User: The target is a methylated-DNA-[protein]-cysteine S-methyltransferase DNA binding domain-containing protein from Actinomycetes.

Target sequence: MELPDHADAVLSVVESIPPGRVMSYGAIADVVRAQGGVASARSVGTVMARYGGMVCWYRVVNSVGRTPLGHELRARALLAAEGVPFRGDRVDMRAAAWYPED

Starting nanobody, numbered sequentially along the chain: QVQLVESGGGLVQAGGSLRLSCAASGSIYRISIMGWYRQAPGKQRELVAAITNSGVAAYADSVKGRFTLSRDNAKNTVYLQMNSLKPEDTAVYYCNVDSGGEYWGQGTQVTVSS

The two are predicted to dock like this:
Amino acid sequence: MELPDHADAVLSVVESIPPGRVMSYGAIADVVRAQGGVASARSVGTVMARYGGMVCWYRVVNSVGRTPLGHELRARALLAAEGVPFRGDRVDMRAAAWYPED
Amino acid sequence: QVQLVESGGGLVQAGGSLRLSCAASGSIYRISIMGWYRQAPGKQRELVAAITNSGVAAYADSVKGRFTLSRDNAKNTVYLQMNSLKPEDTAVYYCNVDSGGEYWGQGTQVTVSS
Repeated sequence: MELPDHADAVLSVVESIPPGRVMSYGAIADVVRAQGGVASARSVGTVMARYGGMVCWYRVVNSVGRTPLGHELRARALLAAEGVPFRGDRVDMRAAAWYPED
Repeated sequence: QVQLVESGGGLVQAGGSLRLSCAASGSIYRISIMGWYRQAPGKQRELVAAITNSGVAAYADSVKGRFTLSRDNAKNTVYLQMNSLKPEDTAVYYCNVDSGGEYWGQGTQVTVSS
């Protein structure tokens, strides 16, 4: 299946997130923009809602570590299985947030 | 546009075993996560187990050590091996698959008698 260029760019960043690490929607948008694309946290969220089932979507959280709405139990279980630490019901972003190196 | 076919449920005595399977077919586009939820009468649907396309599996605490989830990516099929079954495992078990969107099976009954 051929994806729109924007969706392909977003999903490619998500696929690069290592096991045990997470990225926020805004951080993904930052990476896409740094690669010359157009993205916002909102547009990343739209891509994830429509196409996220193609990737490890559970590694994408908001800026304060909240897992995707409607999928919290499964996301938490998979992140915990990968060794991601939580503070309450939120991912510990200081420990788990990841950014691609230059 | 993805169809899920569940099988392997039934009646079994406590301490017994069952193997559930769920095959995905139709307009399949890359499947990232497959798994199972269950729902007992009067209770909320709860996660049982989920497995990624690379083989990372997560389990509910109540089934760890007794249930094993595996997947065959070539057949787009997930298997739940359920050992040491307890009456508390009695529920309708639903296959759950991520492939572009999220898909659910129709459910298969598992009944564990004491």

All structures and outcomes here are computational predictions, untested by experiment. What does I33R do in the binder's CDR1?

Reply: Predicted affinity falls. I33 packs against the target's W57, Y58 and L78, whereas the arginine design has no reliable pose. A long, charged side chain probably suits this hydrophobic patch poorly.

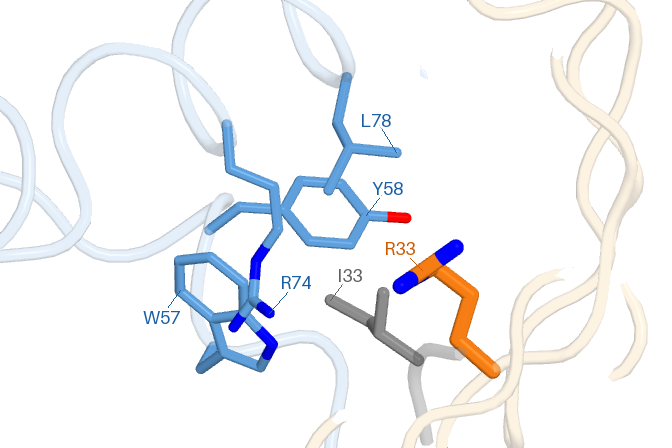
I33R beside target W57, Y58, R74 and L78, with the old side chain gray, the new one orange and target residues blue. These views use one predicted model apiece and draw its polar contacts as dashes; the text follows the consensus of the predictions, so the two can differ.

User: What about Y29S, in the same loop?

Reply: This design is expected to be a weaker binder. Y29 rests on the target's M1 and M54, and with serine the binder cannot be placed with confidence. Serine is probably too short to cover the methionines.

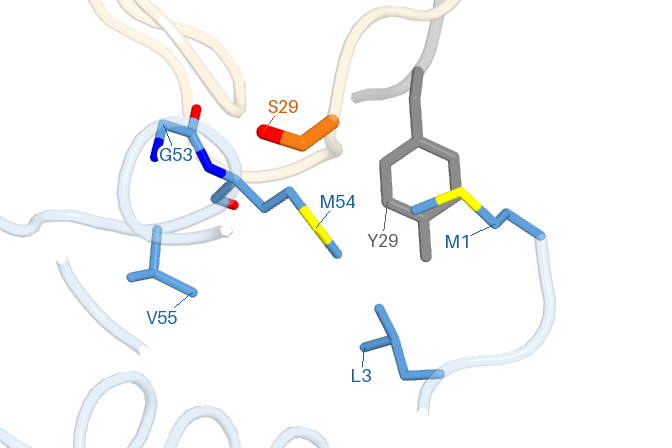
Y29S laid onto the earlier design's pose, near target M1, M54 and V55.

User: And R30G next door?

Reply: The predicted effect is negative. R30 forms a salt bridge with the target's E15, which glycine cannot supply. The new pose is uncertain, but losing that charge pair is a plausible cause.

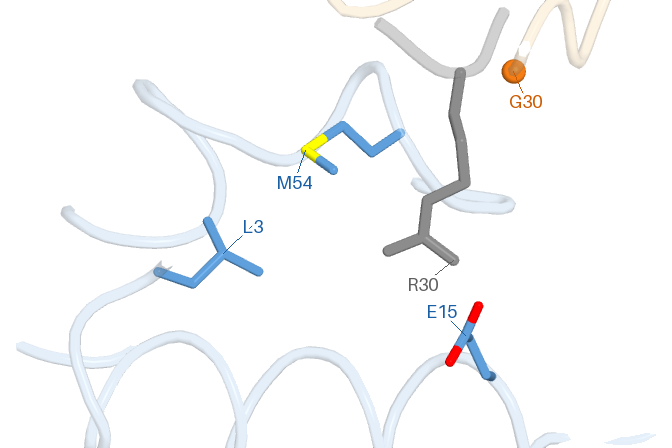
R30G with target L3, E15 and M54.

User: How does V56R fare in CDR2?

Reply: It is inferior by the score. V56 only grazes the target's L78, A81 and E82. Arginine might seem a natural partner for that glutamate, but no dependable pose emerges to explain the result. The starting sequence remains the working design.

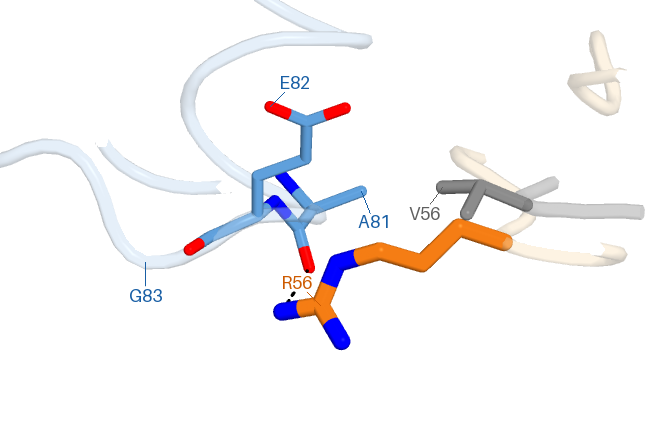
V56R near target A81, E82 and G83.

User: What happens with S32A in CDR1 and G100M in CDR3 together?

Reply: Predicted affinity rises. A32 gives up serine's hydrogen bonds to the backbone of target G53 and V55, but keeps the backbone-to-backbone bond with G53 and the packing on V55, and adds contact with M54. Where G100 merely skims the target, M100 packs against its M1, Y51 and M54. Binder S99 also gains backbone hydrogen bonds to target G53 and M54. This design cannot divide the credit between the changes, and both enter the working design.

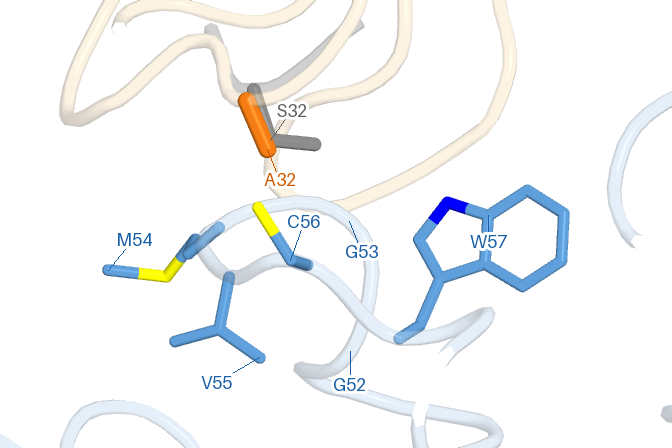
S32A beside the target stretch from G52 to W57.

User: What does D98T do in CDR3?

Reply: Predicted affinity is about unchanged. D98 has a hydrogen bond to the target's W57 and a salt bridge with its R74. Threonine loses both, but still packs on target G53 and bonds to its backbone. Meanwhile, binder Y37 gains a hydrogen bond to R74 and binder V56 packs on target A81, perhaps offsetting the losses. The working design keeps D98.

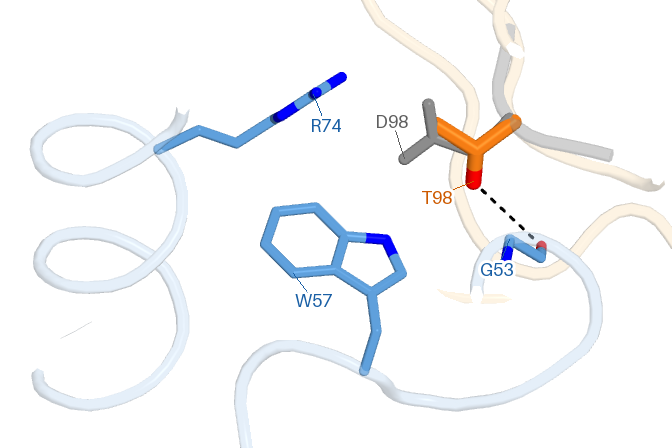
D98T with target G53, W57 and R74.

User: And A50P in CDR2?

Reply: This design is expected to be a stronger binder. A50 touches the target's R74 and L78, while proline here packs on L78 alone. Binder Y37 now packs on R74 and binder T52 on L78, although S99 loses its two backbone bonds. The compact, rigid ring may help seat its neighbors against this target helix. P50 joins the working design.

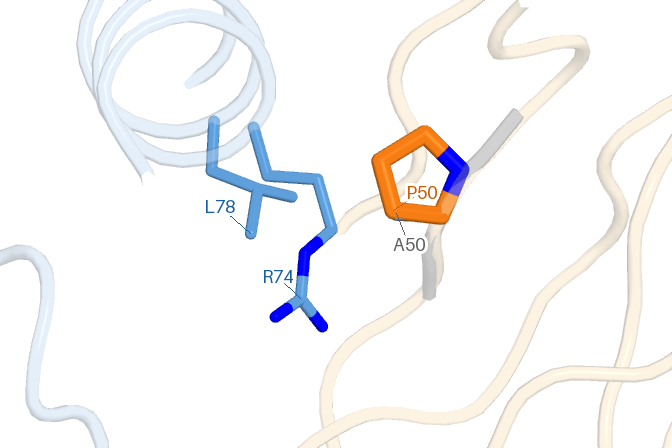
A50P beside target R74 and L78.

User: How about N96S, at the start of CDR3?

Reply: Predicted affinity falls sharply. N96 hydrogen-bonds to the target's R74, which the shorter serine hardly reaches. Binder D98 gains packing on target W57, but binder Y29, A32 and M100 lose contact with target M1, M54 and Y51, respectively. Asparagine's reach may help position the wider interface.

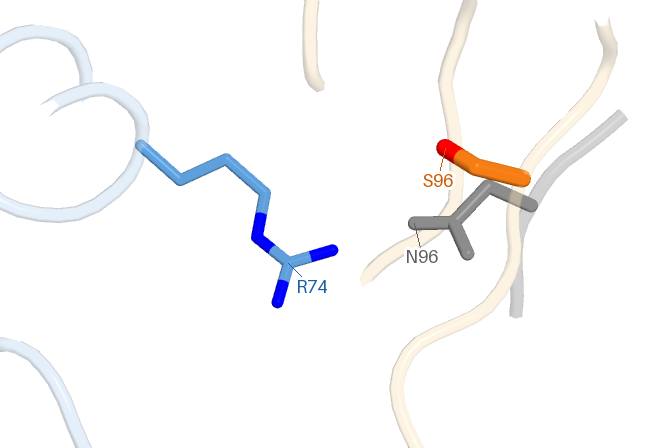
N96S beside target R74.

User: What if M100G restores the original glycine?

Reply: The predicted effect is negative. Packing against the target's M1, Y51 and M54 gives way to glancing contact. This isolates one half of the earlier pair and suggests that methionine's flexible, nonpolar side chain contributes in its own right. M100 stays.

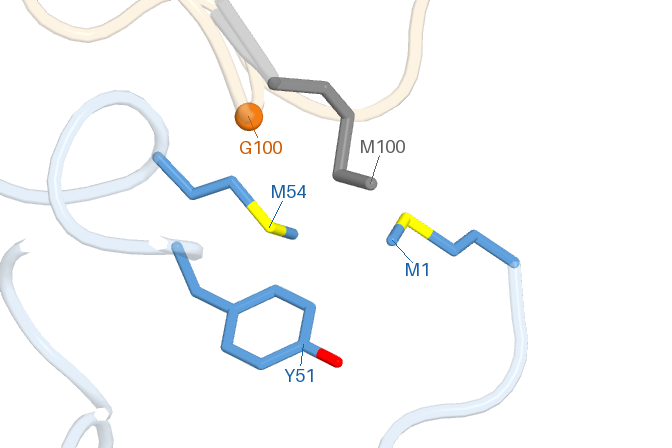
M100G with target M1, Y51 and M54.

User: What does R30M do?

Reply: It is far inferior by the score, and its pose is unreliable. In the working design, R30 both pairs with target E15 and packs on target M54. Methionine offers length without charge, so this result and the glycine one both suggest that the charge matters.

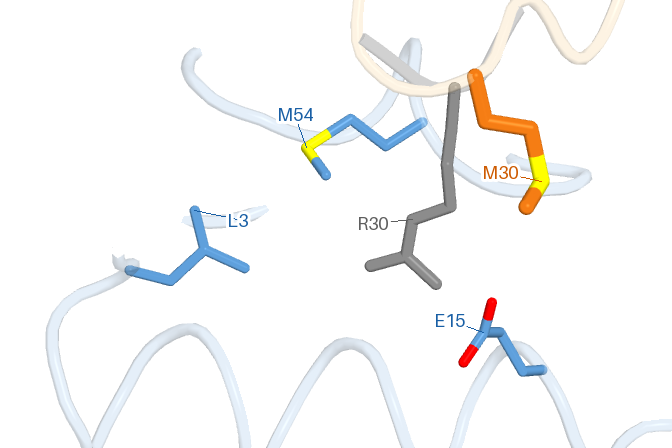
R30M near target L3, E15 and M54.

User: And Y29F combined with A32W?

Reply: The design is expected to be a weaker binder. F29 packs on the target's M1 and M54, as tyrosine does. W32 keeps contact with target M54 and V55 and reaches C56, but loses the backbone hydrogen bond to G53. Its bulk may push the backbones apart, though neither change can be blamed alone.

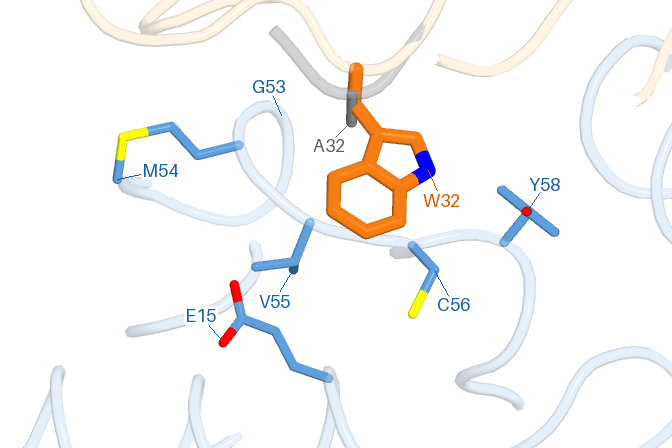
A32W with target E15, G53, M54, V55, C56 and Y58.

User: What comes of I33V?

Reply: Predicted affinity rises. Valine covers the same target residues as isoleucine, W57, Y58 and L78, while binder A58 loses its contact with L78. The contacts do not explain the gain, though a smaller branched hydrophobic group may fit more comfortably. V33 goes into the working design.

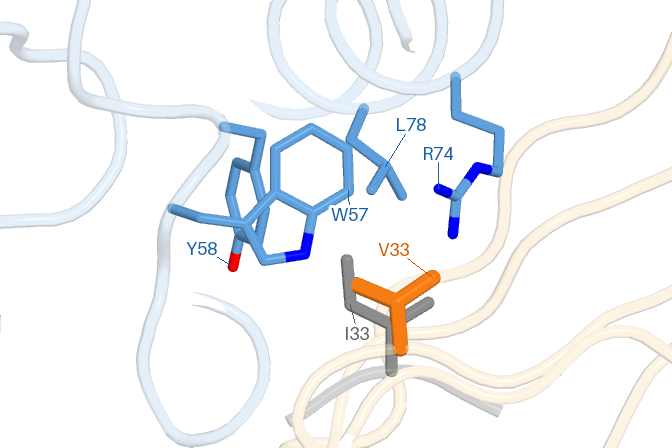
I33V with target W57, Y58, R74 and L78.

User: How does Y29F do on its own?

Reply: The predicted effect is strongly negative. Y29 now rests on target M1, whereas phenylalanine packs on target M54 instead. Binder D98 also loses its packing on target G53 and its hydrogen bond to W57. Since serine fares poorly too, both ring and hydroxyl may matter, although no hydrogen bond from that hydroxyl is evident.

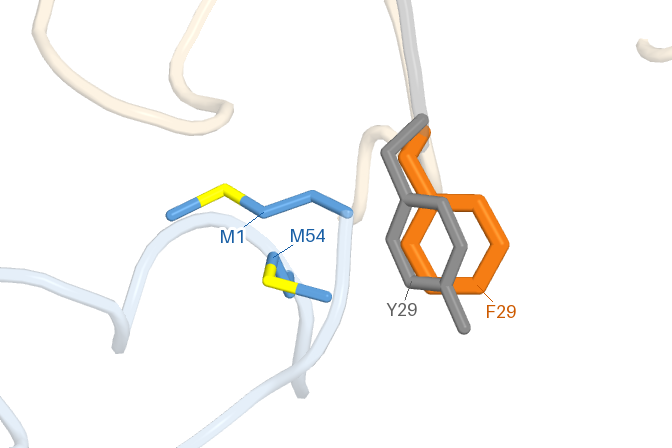
Y29F beside target M1 and M54.

User: What about A58V in the binder's CDR2?

Reply: Predicted affinity falls steeply. Alanine touches the target's A77, and valine touches both A77 and L78. Binder R30 also gains a hydrogen bond to the backbone of target M54. These added contacts leave the drop unexplained, though a branched side chain may crowd the helix.

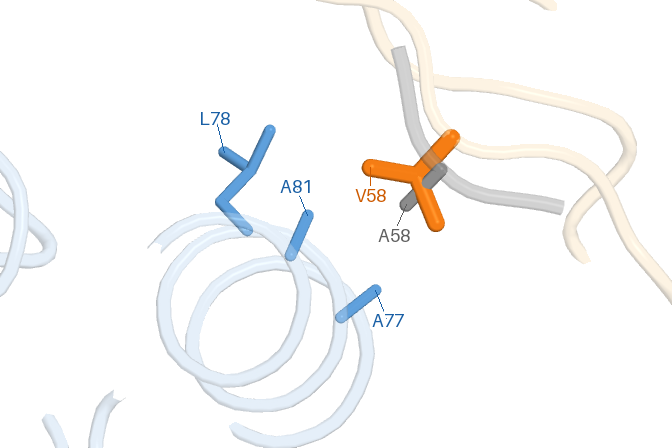
A58V next to target A77, L78 and A81.

User: And D98P?

Reply: This design is expected to be a much weaker binder, and it has no trustworthy pose. D98 packs on target G53 and W57, hydrogen-bonds to W57 and pairs with R74. Because threonine is tolerated in an earlier design, lost charge is unlikely to be the whole explanation. Proline lacks a polar side chain and a backbone NH, and may distort CDR3.

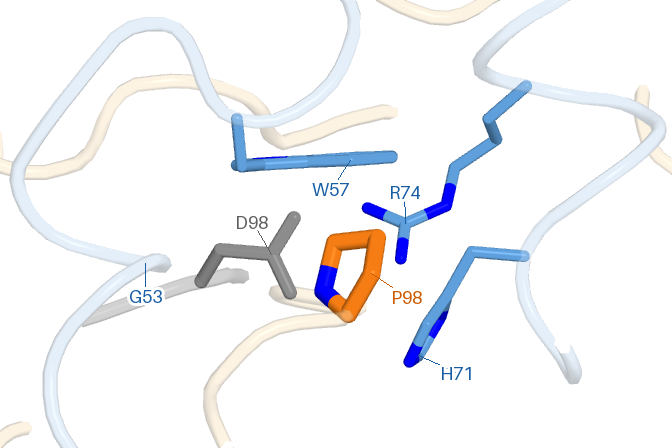
D98P laid onto the earlier design's pose, with target G53, W57, H71 and R74.

User: What does G101K do, further along CDR3?

Reply: It is far inferior by the score. G101 makes no consistent contact, and lysine only brushes the target's H71. Binder D98 trades its packing on target G53 and its original bond to W57 for a backbone bond to W57 and contacts with H71. Binder M100 loses target M1. Glycine's flexibility may be what allows the loop's earlier arrangement.

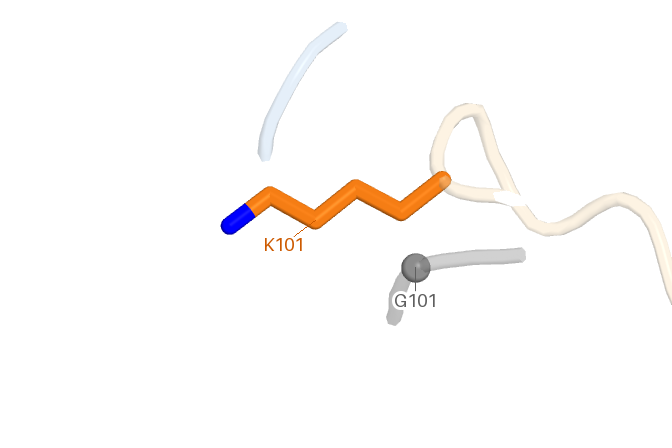
G101K, with the old binder laid onto the new pose and no target residue close enough to draw.

User: How does P50Y fare?

Reply: Predicted affinity falls a long way. P50 lies against the target's R74 and L78 in the working design, while the tyrosine design cannot be placed reliably. A site that accepts alanine and proline probably lacks room for a large aromatic ring.

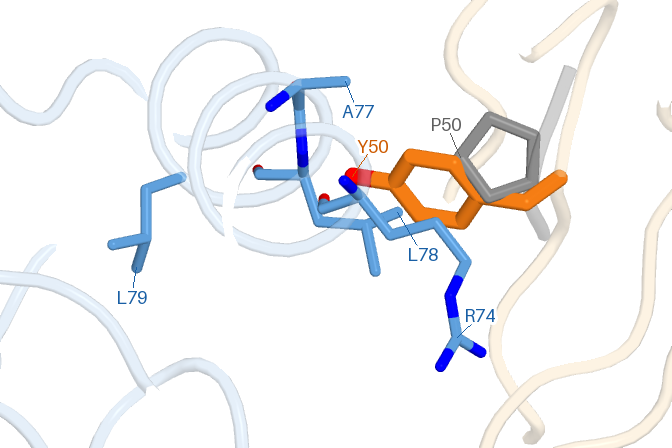
P50Y laid onto the earlier design's pose, near target R74, A77, L78 and L79.

User: And V56L?

Reply: The predicted effect is positive. Valine makes only marginal contact with the target's L78 and A81, whereas leucine packs against its A81 and E82. Given the arginine result, a modest nonpolar extension seems to suit this helix end better than a long, charged one. L56 is carried into the working design.

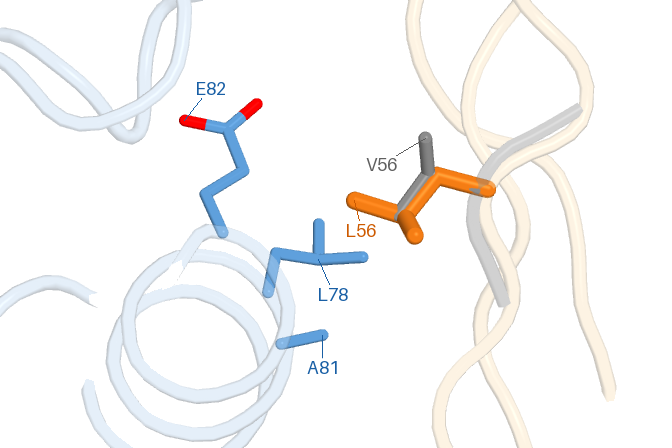
V56L with target L78, A81 and E82.

User: Which design is best overall?

Reply: The one carrying S32A, I33V, A50P, V56L and G100M. It is expected to be a much stronger binder than the starting nanobody, and its interface is predicted with confidence.

Its sequence: QVQLVESGGGLVQAGGSLRLSCAASGSIYRIAVMGWYRQAPGKQRELVAPITNSGLAAYADSVKGRFTLSRDNAKNTVYLQMNSLKPEDTAVYYCNVDSMGEYWGQGTQVTVSS

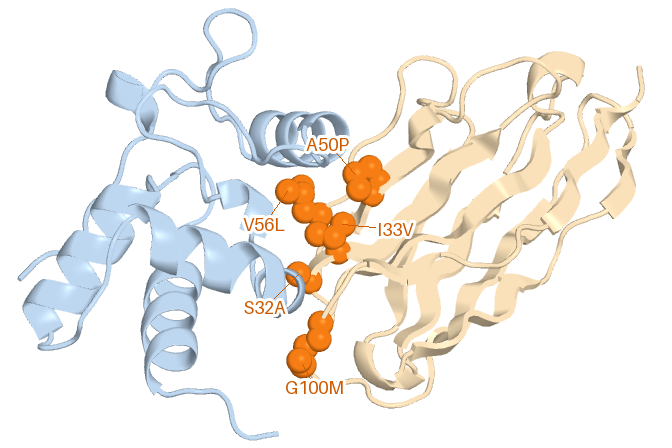
The final complex, with the target pale blue, the binder pale orange and side chains that differ from the start as orange spheres.

User: What does this target want from a binder?

Reply: The predictions favor closely fitted nonpolar side chains alongside a few specific polar contacts. Around the target's M1, Y51 and M54, they favor tyrosine at binder position 29 and methionine at 100, with arginine at 30 pairing with target E15. Binder A32 and S99 form backbone bonds to target G53, though alanine's own benefit is never isolated.

The target's W57, Y58 and L78 suit a compact valine at binder position 33. Along the target helix from R74 to E82, the preferred binder residues are proline at 50, leucine at 56 and alanine at 58. Target R74 is a polar hub, hydrogen-bonded by binder Y37 and N96 and salt-bridged by binder D98 and E102. Asparagine at 96 appears important, while 98 tolerates threonine.

In the binder, the predictions argue against arginine at 33 or 56, removing the charge at 30, serine or phenylalanine at 29, shortening 96 or 100, added bulk at 50 or 58, and possibly tryptophan at 32. They also disfavor proline at 98 and lysine in place of G101, both of which may reshape CDR3.